Reading the interface between an antibody Fv and a DUF3303 protein

The surface this antibody Fv covers is mostly helical, with acidic side chains set among small polar and hydrophobic ones. It belongs to a DUF3303 domain-containing protein from Pseudomonadota. All structures and binding effects here are computed estimates that experiments would have to confirm.

Target sequence: MYFFAEHRHTGATCFSKDESKTVLFDNLITEANEHGVKIHQFLKCAPEHRFFFVLEAEDYQAIHNFFQQVFTLGDIEIVPAISAL

Starting Fv: VH: DVQLQESGPSLVKPSQTLSLTCSVTGDLFRYLSWSWIRKFPGNRLEYMGFVDSDGSTNYNPSLKSRISITRDTSKNQYYLDLNSVTTEDTATYYCANKGGDYWGQGTLVTVSA VL: DIVLTQSPATLSVTPGNSVSLSCRASQSVDNFLHWYQQKSHESPRLLIKYATQLKSGIPSRFSGSGSGTDFTLSINSVETEDFGMYFCQQFLEAPLTFGGGTKLEIK

Here is the predicted structure of the unmutated complex.
């Protein structure tokens, strides 16, 4: 299944200078396979504090587990999708 | 899979610039932050710095203005330049992602006249 | 800079016995600490993430504990392939720093 996901935080909660939190996102990307998640796209819109993901996984549980480490760093919207191509 | 390989000279003269390249396989290169780490004789590791996905950098203050780390996403490569080297810069140089999941095999660089 | 002090500097052990390696931080790093193994002529290998999380593919005889300033890497029933250097690394704040290492050697 495909999923479109968006992580959003605010200027007040921005962690771009916090190494412990930015390392969490680096590890998130490298741990994707351990959760059965394939990352097709990962885009950062830094001025708006938004990260966008196009993901592929077996089910929502895999997506939940993939994002679990960063649940407290901002809001995550997850939309299941099918490929039109 | 992600694989990293350091390349560059094994011998550099004092006062010259040490330049290394890390070549990275796979499609995760553009998403990750990339670092250089060195291991001195005597097994001491030093985190030299990293370059983030947007090109911003963070350098160990011990290296001050001598260090430059850059990346080229079109080539899946990132680079180390260390200026004005001395024999104290003799070490095995590793490339790695910032999170520490992937490491190159390391390249020994000797600084001697 | 956050200083990580590892002890002992060298630990001699007979295969089959268990050991614990210590890492102490100069200030709290919460759980933002990784453990690495480096065997002779090899690159560092990530063993333990976030002080306690075993990295996928690492044998279950390895475990990590602690938080704040005091951390422990434990190896139950050491195998001959486990000999080498062990490093802790903090990532709470820049510059990211390593401990001085513990050499695990055969007794």
């Amino acid at each position: 299944m495909y999923f479109f996901a968006e992580h959003r935080h605010t200027g007040a909660t921005c962690f771009s200078k916090d190494e412990s939190k930015t390392v969490l996102f680096d590890n998130l990307i490298t741990e994707a396979n351990e959760h059965g998640v394939k990352i097709h796209q990962f885009l950062k819109c830094a001025p708006e504090h938004r990260f966008f993901f196009v993901l592929e996984a077996e089910d929502y549980q895999a997506i939940h587990n993939f994002f679990q480490q960063v649940f407290t760093l901002g809001d995550i919207e997850i939309v299941p999708a099918i490929s039109a191509l | 899979d992600v694989q990293l390989q350091e390349s560059g000279p094994s011998l550099v003269k004092p006062s010259q610039t040490l330049s290394l390249t890390c070549s990275v396989t796979g499609d995760l290169f553009r998403y990750l932050s990339w670092s250089w780490i060195r291991k001195f004789p005597g097994n001491r590791l030093e985190y030299m710095g990293f370059v983030d996905s947007d090109g911003s950098t963070n350098y160990n203050p011990s290296l001050k203005s001598r260090i430059s780390i850059t990346r080229d996403t079109s080539k899946n490569q990132y680079y180390l330049d260390l200026n004005s080297v001395t024999t104290e810069d003799t070490a095995t140089y590793y490339c790695a992602n910032k999170g520490g999941d992937y490491w190159g095999q390391g390249t020994l660089v000797t600084v001697s006249a | 800079d956050i200083v990580l002090t590892q002890s002992p500097a060298t630990l001699s052990v007979t295969p089959g016995n268990s050991v614990s390696l210590s890492c102490r931080a100069s200030q709290s790093v919460d759980n933002f600490l990784h453990w690495y193994q480096q065997k002779s002529h090899e690159s560092p290998r990530l063993l333990i993430k976030y002080a306690t999380q075993l990295k996928s593919g690492i044998p279950s005889r390895f475990s990590g504990s602690g938080s704040g300033t005091d951390f422990t890497l434990s190896i139950n029933s050491v195998e001959t392939e486990d000999f080498g250097m062990y490093f802790c690394q903090q990532f709470l704040e820049a510059p990211l720093t390593f401990g001085g290492g513990t050499k695990l050697e055969i007794k």

The covered patch runs mainly from the target's Glu19 to Glu34. Binder residues are labelled heavy or light and numbered sequentially along each chain, without an antibody numbering scheme. All other residues are the target's.

The first design combines heavy Asp27→Trp and heavy Gly99→Asn. The aspartate has no lasting target contact, while the glycine, in CDR-H3, hydrogen-bonds through its backbone to the target's Asp26 and Asn27. After these edits, the binder is predicted to bind far more loosely. No reliable pose emerges. A backbone this close to the helix may leave little room for a side chain, though the tryptophan could also be responsible.

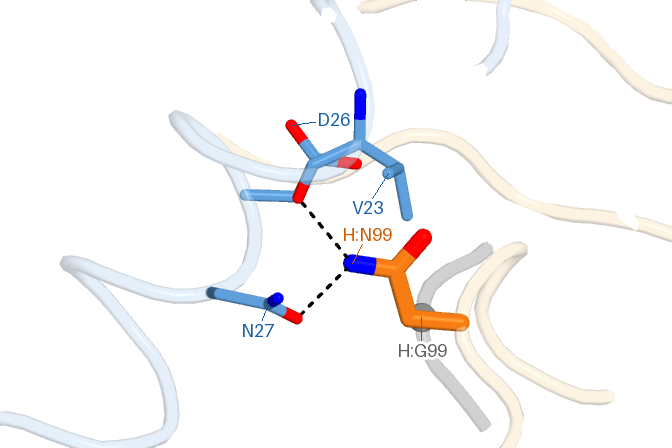
Heavy Gly99→Asn near Val23, Asp26 and Asn27, with the old residue in gray, the new one in orange and the target's residues in blue. The close-ups each come from a single predicted structure, whose polar contacts are dashed; some don't hold up in repeat predictions, and the text doesn't count them.

Heavy Lys98→Gln replaces a lysine that forms a salt bridge with the target's Glu19, hydrogen-bonds to Thr22 and rests on Val23. This variant is predicted to bind more strongly, and it becomes the running best. The glutamine keeps the Thr22 bond, adds one to the Val23 backbone and fits against Glu19, Thr22, Val23 and Asp26. Heavy Tyr47, Phe50 and Asn58 also gain contacts. My inference is that a snug, neutral amide is worth more here than the salt bridge.

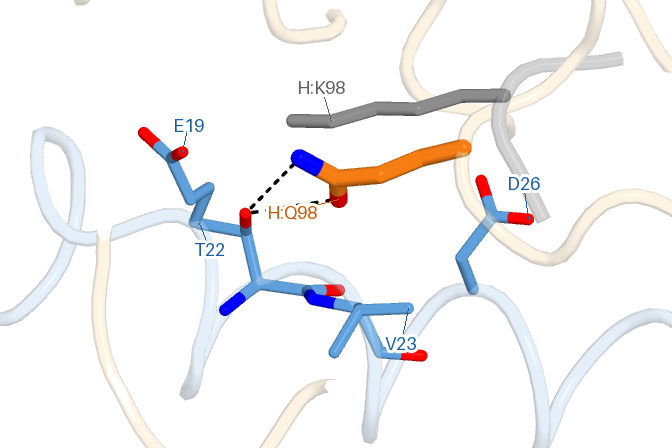
Heavy Lys98→Gln with the target's Glu19, Thr22, Val23 and Asp26.

Next are heavy Ser56→Lys and heavy Gly99→Met. The serine lies against the target's Ser16, and the glycine now just grazes Val23, Asp26 and Asn27. In the predictions, this pair underperforms the running best by a wide margin. Again the complex has no dependable pose. Crowding at heavy 99 would explain both this and the asparagine result, but neither edit stands alone.

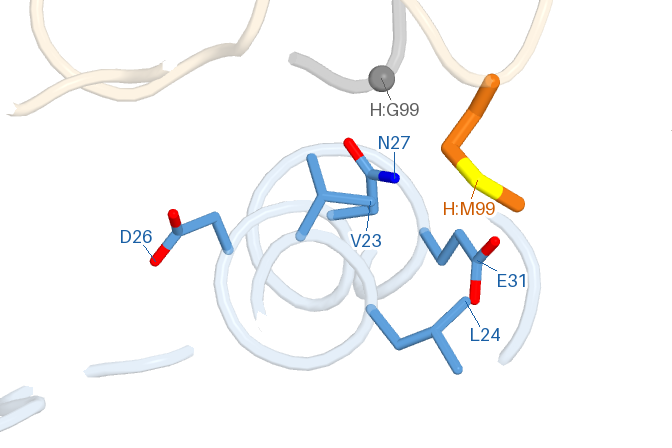
Heavy Gly99→Met with the target's Val23, Leu24, Asp26, Asn27 and Glu31.

Heavy Asp52→Glu and heavy Tyr102→Asn alter residues that only brush the target's Ser16 and Thr30, respectively. If I had to sum up the predicted effect in a word, it'd be worse. The glutamate reaches Lys44 for a salt bridge, and the asparagine stays marginal. However, heavy Phe50 and Asn58 stop packing on Lys17, and heavy Gln98 loses its Val23 backbone bond. The new ion pair apparently doesn't repay those losses.

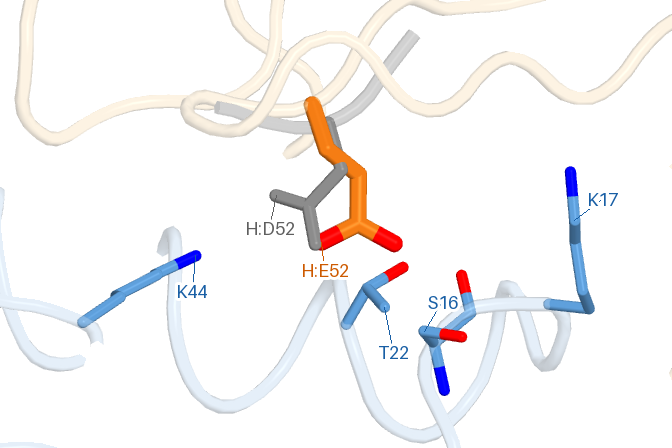
Heavy Asp52→Glu with the target's Ser16, Lys17, Thr22 and Lys44.

Heavy Ser53→Asp comes with light Ala94→Phe. The serine hydrogen-bonds to the target's Lys44, and the alanine sits against Glu19. Modelled engagement of the target wanes sharply, and no convincing pose remains. A phenyl ring may be too large for the alanine's place, although the added negative charge can't be cleared of blame.

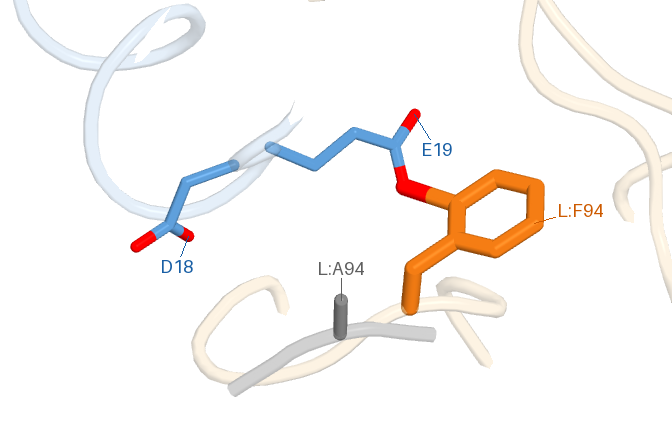
Light Ala94→Phe beside the target's Asp18 and Glu19.

Heavy Ser56→Gly removes the side chain lying against the target's Ser16. After this single edit, the binder is expected to bind more loosely. The glycine only skims Lys17, heavy Phe50 and Asn58 lose their packing there, and heavy Gln98 loses its packing on Thr22. The serine plausibly helps hold CDR-H2 in a shape that supports those contacts.

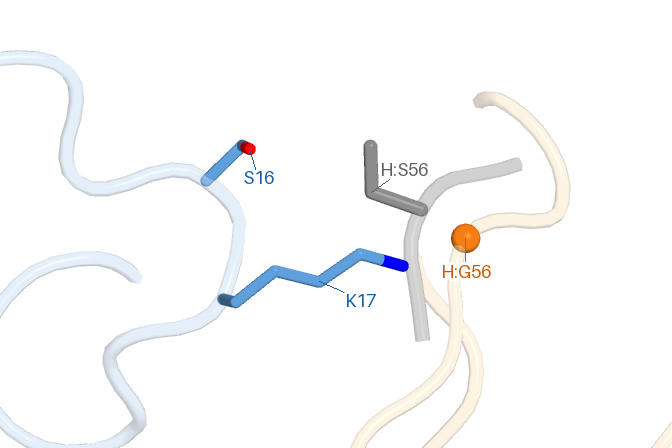
Heavy Ser56→Gly near the target's Ser16 and Lys17.

Light Ser56→Asn changes a residue that touches the target's Glu34 and hydrogen-bonds to it through the backbone. This variant is predicted to bind about as strongly, so the running best stands. The asparagine still touches Glu34, but the backbone bond goes, as does one from light Tyr50 to Gln69. Neither bond seems decisive.

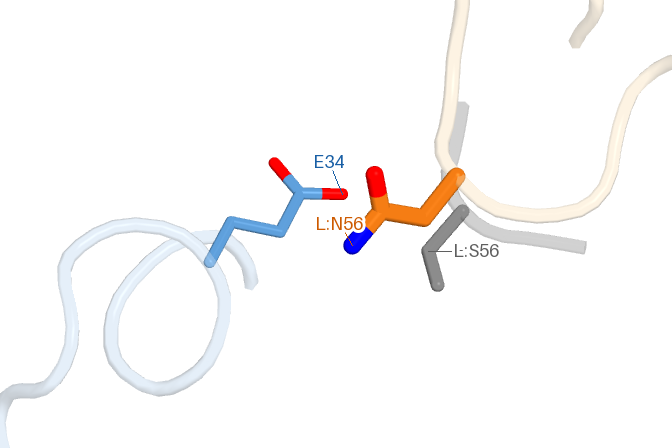
Light Ser56→Asn beside the target's Glu34.

Heavy Asp52→Gly and heavy Tyr102→Lys return to the two faint contacts with the target's Ser16 and Thr30. In computed binding, the pair roughly matches the running best and is not kept. Neither new residue holds a contact, and heavy Asp101 lets go of Thr30. This suggests that none of these interactions contributes much.

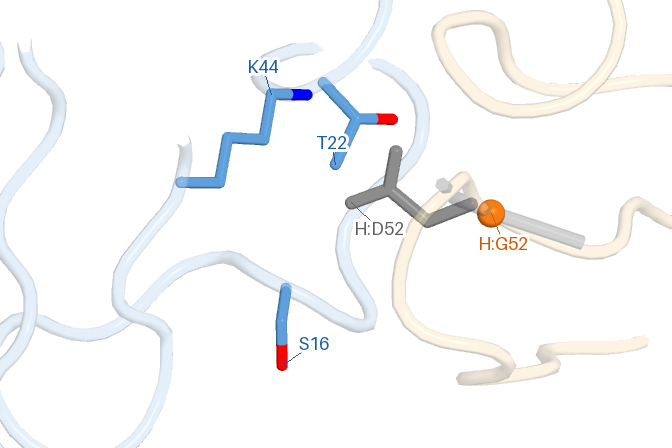
Heavy Asp52→Gly with the target's Ser16, Thr22 and Lys44.

Heavy Asp101→Tyr is paired with light Leu92→Asn. The aspartate touches and hydrogen-bonds to the target's Thr30, and the leucine bonds to Ser20 through its backbone. In a word, the prediction is better, and both edits are carried forward. The tyrosine spreads across Asn27, Thr30 and Glu31 and hydrogen-bonds to Glu31, while the asparagine keeps the backbone bond. Trading a negative charge for a broad polar ring makes sense on an acidic helix, though the two edits share the credit.

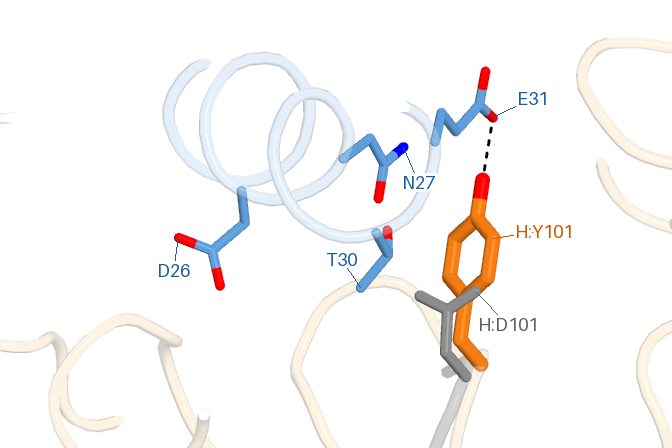
Heavy Asp101→Tyr with the target's Asp26, Asn27, Thr30 and Glu31.

Then come heavy Tyr31→Leu and light Leu96→Val. The tyrosine is at the fringe of the target's Asp26 and Ile29, while light Leu96 presses on Glu19 and Ser20. Predicted engagement weakens. The new heavy leucine finds Ile29 and Phe42, but the valine gives up the packing and has only a backbone bond to Glu19. Heavy-chain hydrogen bonds reshuffle too, with heavy Gln98 losing the one to Val23. Shortening light 96 may leave a gap that the new contacts can't offset.

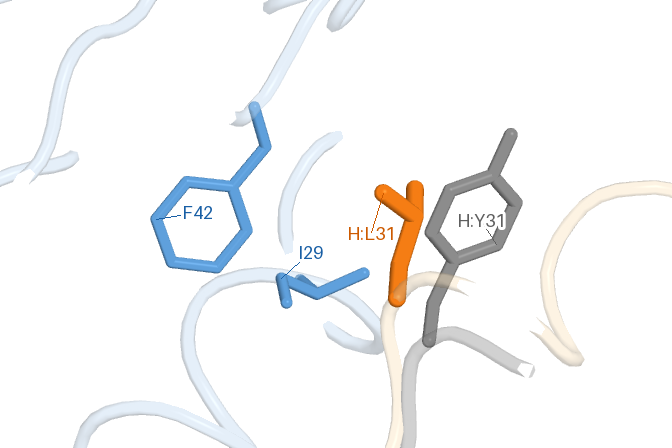
Heavy Tyr31→Leu near the target's Ile29 and Phe42.

Heavy Gln98→Glu accompanies light Asn31→Ile. The glutamine packs and hydrogen-bonds at the target's Thr22 and Val23, and the asparagine hardly reaches Gln69. After both edits, looser binding is expected. The isoleucine remains peripheral. The glutamate keeps the Thr22 bond but lacks the one to Val23 and sits close to Asp26. Charge repulsion and the loss of the amide's hydrogen-bond donor are the likeliest reasons.

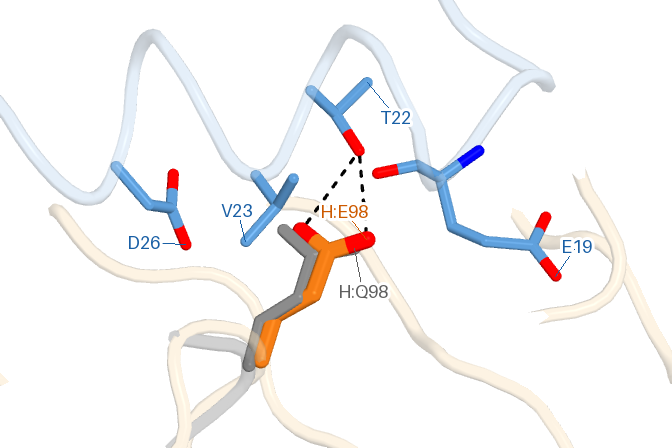
Heavy Gln98→Glu with the target's Glu19, Thr22, Val23 and Asp26.

Heavy Tyr31→Lys and heavy Asn58→Gly replace the tyrosine skirting the target's Asp26 and Ile29, and an asparagine that packs on Lys17 and bonds to its backbone. Predicted binding is stronger for this variant, and it takes over as the running best. Both new residues make only glancing contact. Elsewhere, heavy Leu32 regains Asp26, heavy Phe50 regains Lys17 and light Tyr50 bonds to Gln69 again, while two backbone bonds disappear. The contacts offer no clear explanation.

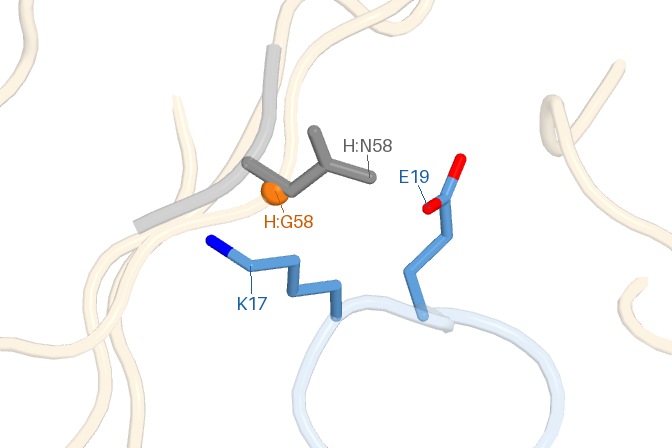
Heavy Asn58→Gly near the target's Lys17 and Glu19.

Heavy Gly99→His comes with light Phe32→Ile. The glycine lies just off the target's Val23, Asp26 and Asn27, and the phenylalanine covers Leu24. The pair is predicted to fall far short of the running best. The histidine packs on Val23 and Asn27 and bonds to the latter, but heavy Tyr101 loses its packing on Thr30 and Glu31. The isoleucine makes no steady contact. The histidine may displace its neighbor, and uncovering Leu24 could add to the cost.

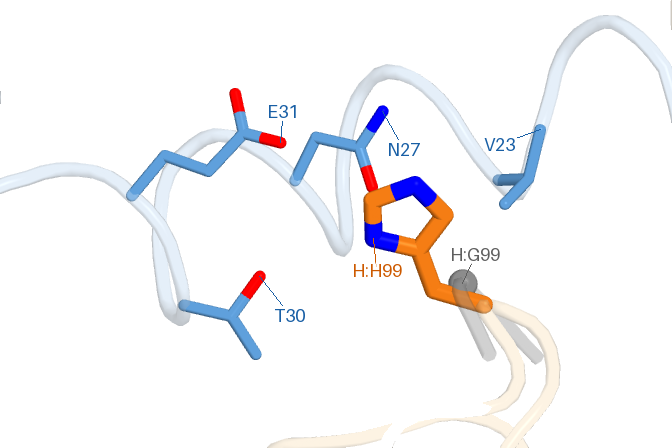
Heavy Gly99→His with the target's Val23, Asn27, Thr30 and Glu31.

Heavy Tyr101→Arg is combined with light Ala94→Leu. The tyrosine lies over the target's Thr30 and Glu31, bonding to the latter, and the alanine meets Glu19. I'd sum up the computed result as much worse. The arginine keeps Thr30 and forms a salt bridge with Glu34, but abandons Glu31. The leucine touches Asp18 and Glu19, while light Leu96 loses a backbone bond to Glu19. Losing the ring, adding bulk at light 94, or both could be responsible.

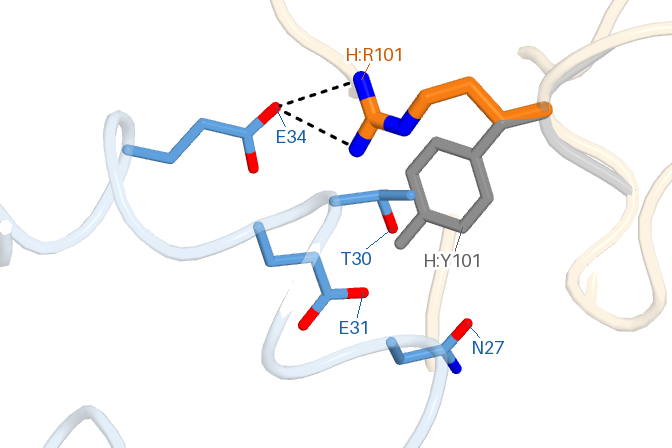
Heavy Tyr101→Arg with the target's Asn27, Thr30, Glu31 and Glu34.

Another design combines heavy Asp54→Glu, light Phe91→Gln and light Leu96→Phe. The aspartate brushes the target's Ala46, the phenylalanine rests on Val23 and Leu24, and the leucine contacts Glu19 and Ser20. Modelled engagement strengthens, and all three edits are kept. The glutamate has no steady contact and the glutamine only faint ones, but light Phe96 spans Glu19, Ser20 and Val23. Heavy Tyr47 and Gln98 now hydrogen-bond to Glu19, the latter giving up Thr22. Shrinking light 91 may make room for the ring at light 96, though no edit is isolated.

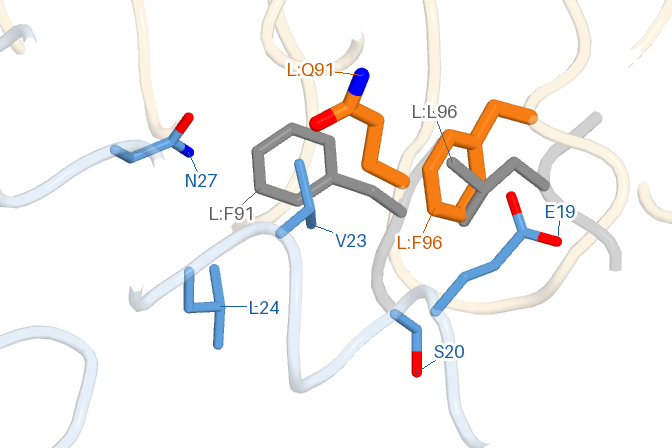
Light Leu96→Phe and light Phe91→Gln with the target's Glu19, Ser20, Val23, Leu24 and Asn27.

That design is the overall best, with a confidently modelled interface and far better predicted binding than the start. It carries heavy Tyr31→Lys, Asp54→Glu, Asn58→Gly, Lys98→Gln and Asp101→Tyr, plus light Phe91→Gln, Leu92→Asn and Leu96→Phe.

Final Fv: VH: DVQLQESGPSLVKPSQTLSLTCSVTGDLFRKLSWSWIRKFPGNRLEYMGFVDSEGSTGYNPSLKSRISITRDTSKNQYYLDLNSVTTEDTATYYCANQGGYYWGQGTLVTVSA VL: DIVLTQSPATLSVTPGNSVSLSCRASQSVDNFLHWYQQKSHESPRLLIKYATQLKSGIPSRFSGSGSGTDFTLSINSVETEDFGMYFCQQQNEAPFTFGGGTKLEIK

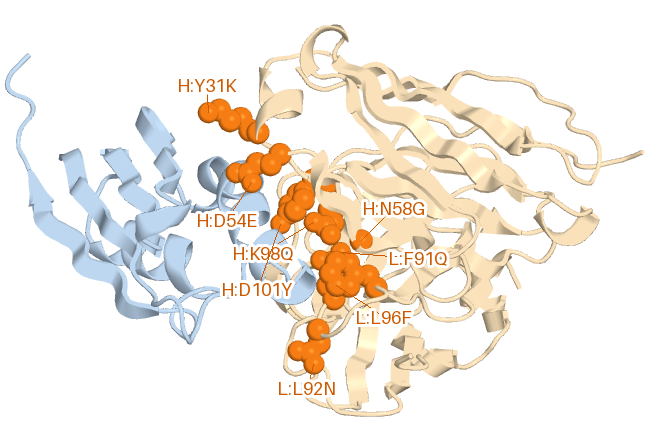
The whole final complex, with the target pale blue, the binder pale orange and the side chains that differ from the start as orange spheres.

On this target, the predictions favor close packing and neutral hydrogen-bonding groups along the helix. The clearest case is glutamine at heavy 98, between the target's Glu19 and Val23. With less certainty, since the edits come in groups, they favor tyrosine at heavy 101 over Thr30 and Glu31, and a large hydrophobic side chain at light 96 over Ser20 and Val23. Light Phe32 and Tyr50 cover Leu24, heavy Leu32 and Ser33 hold Asp26, and light Lys55 pairs with Glu34.

The predictions also favor keeping serine at heavy 56, glycine at heavy 99 and alanine at light 94. Every design that enlarges either of the last two fares far worse, though always alongside another edit. They argue against putting an acid near the target's Asp26, and against adding a salt bridge at the expense of existing packing.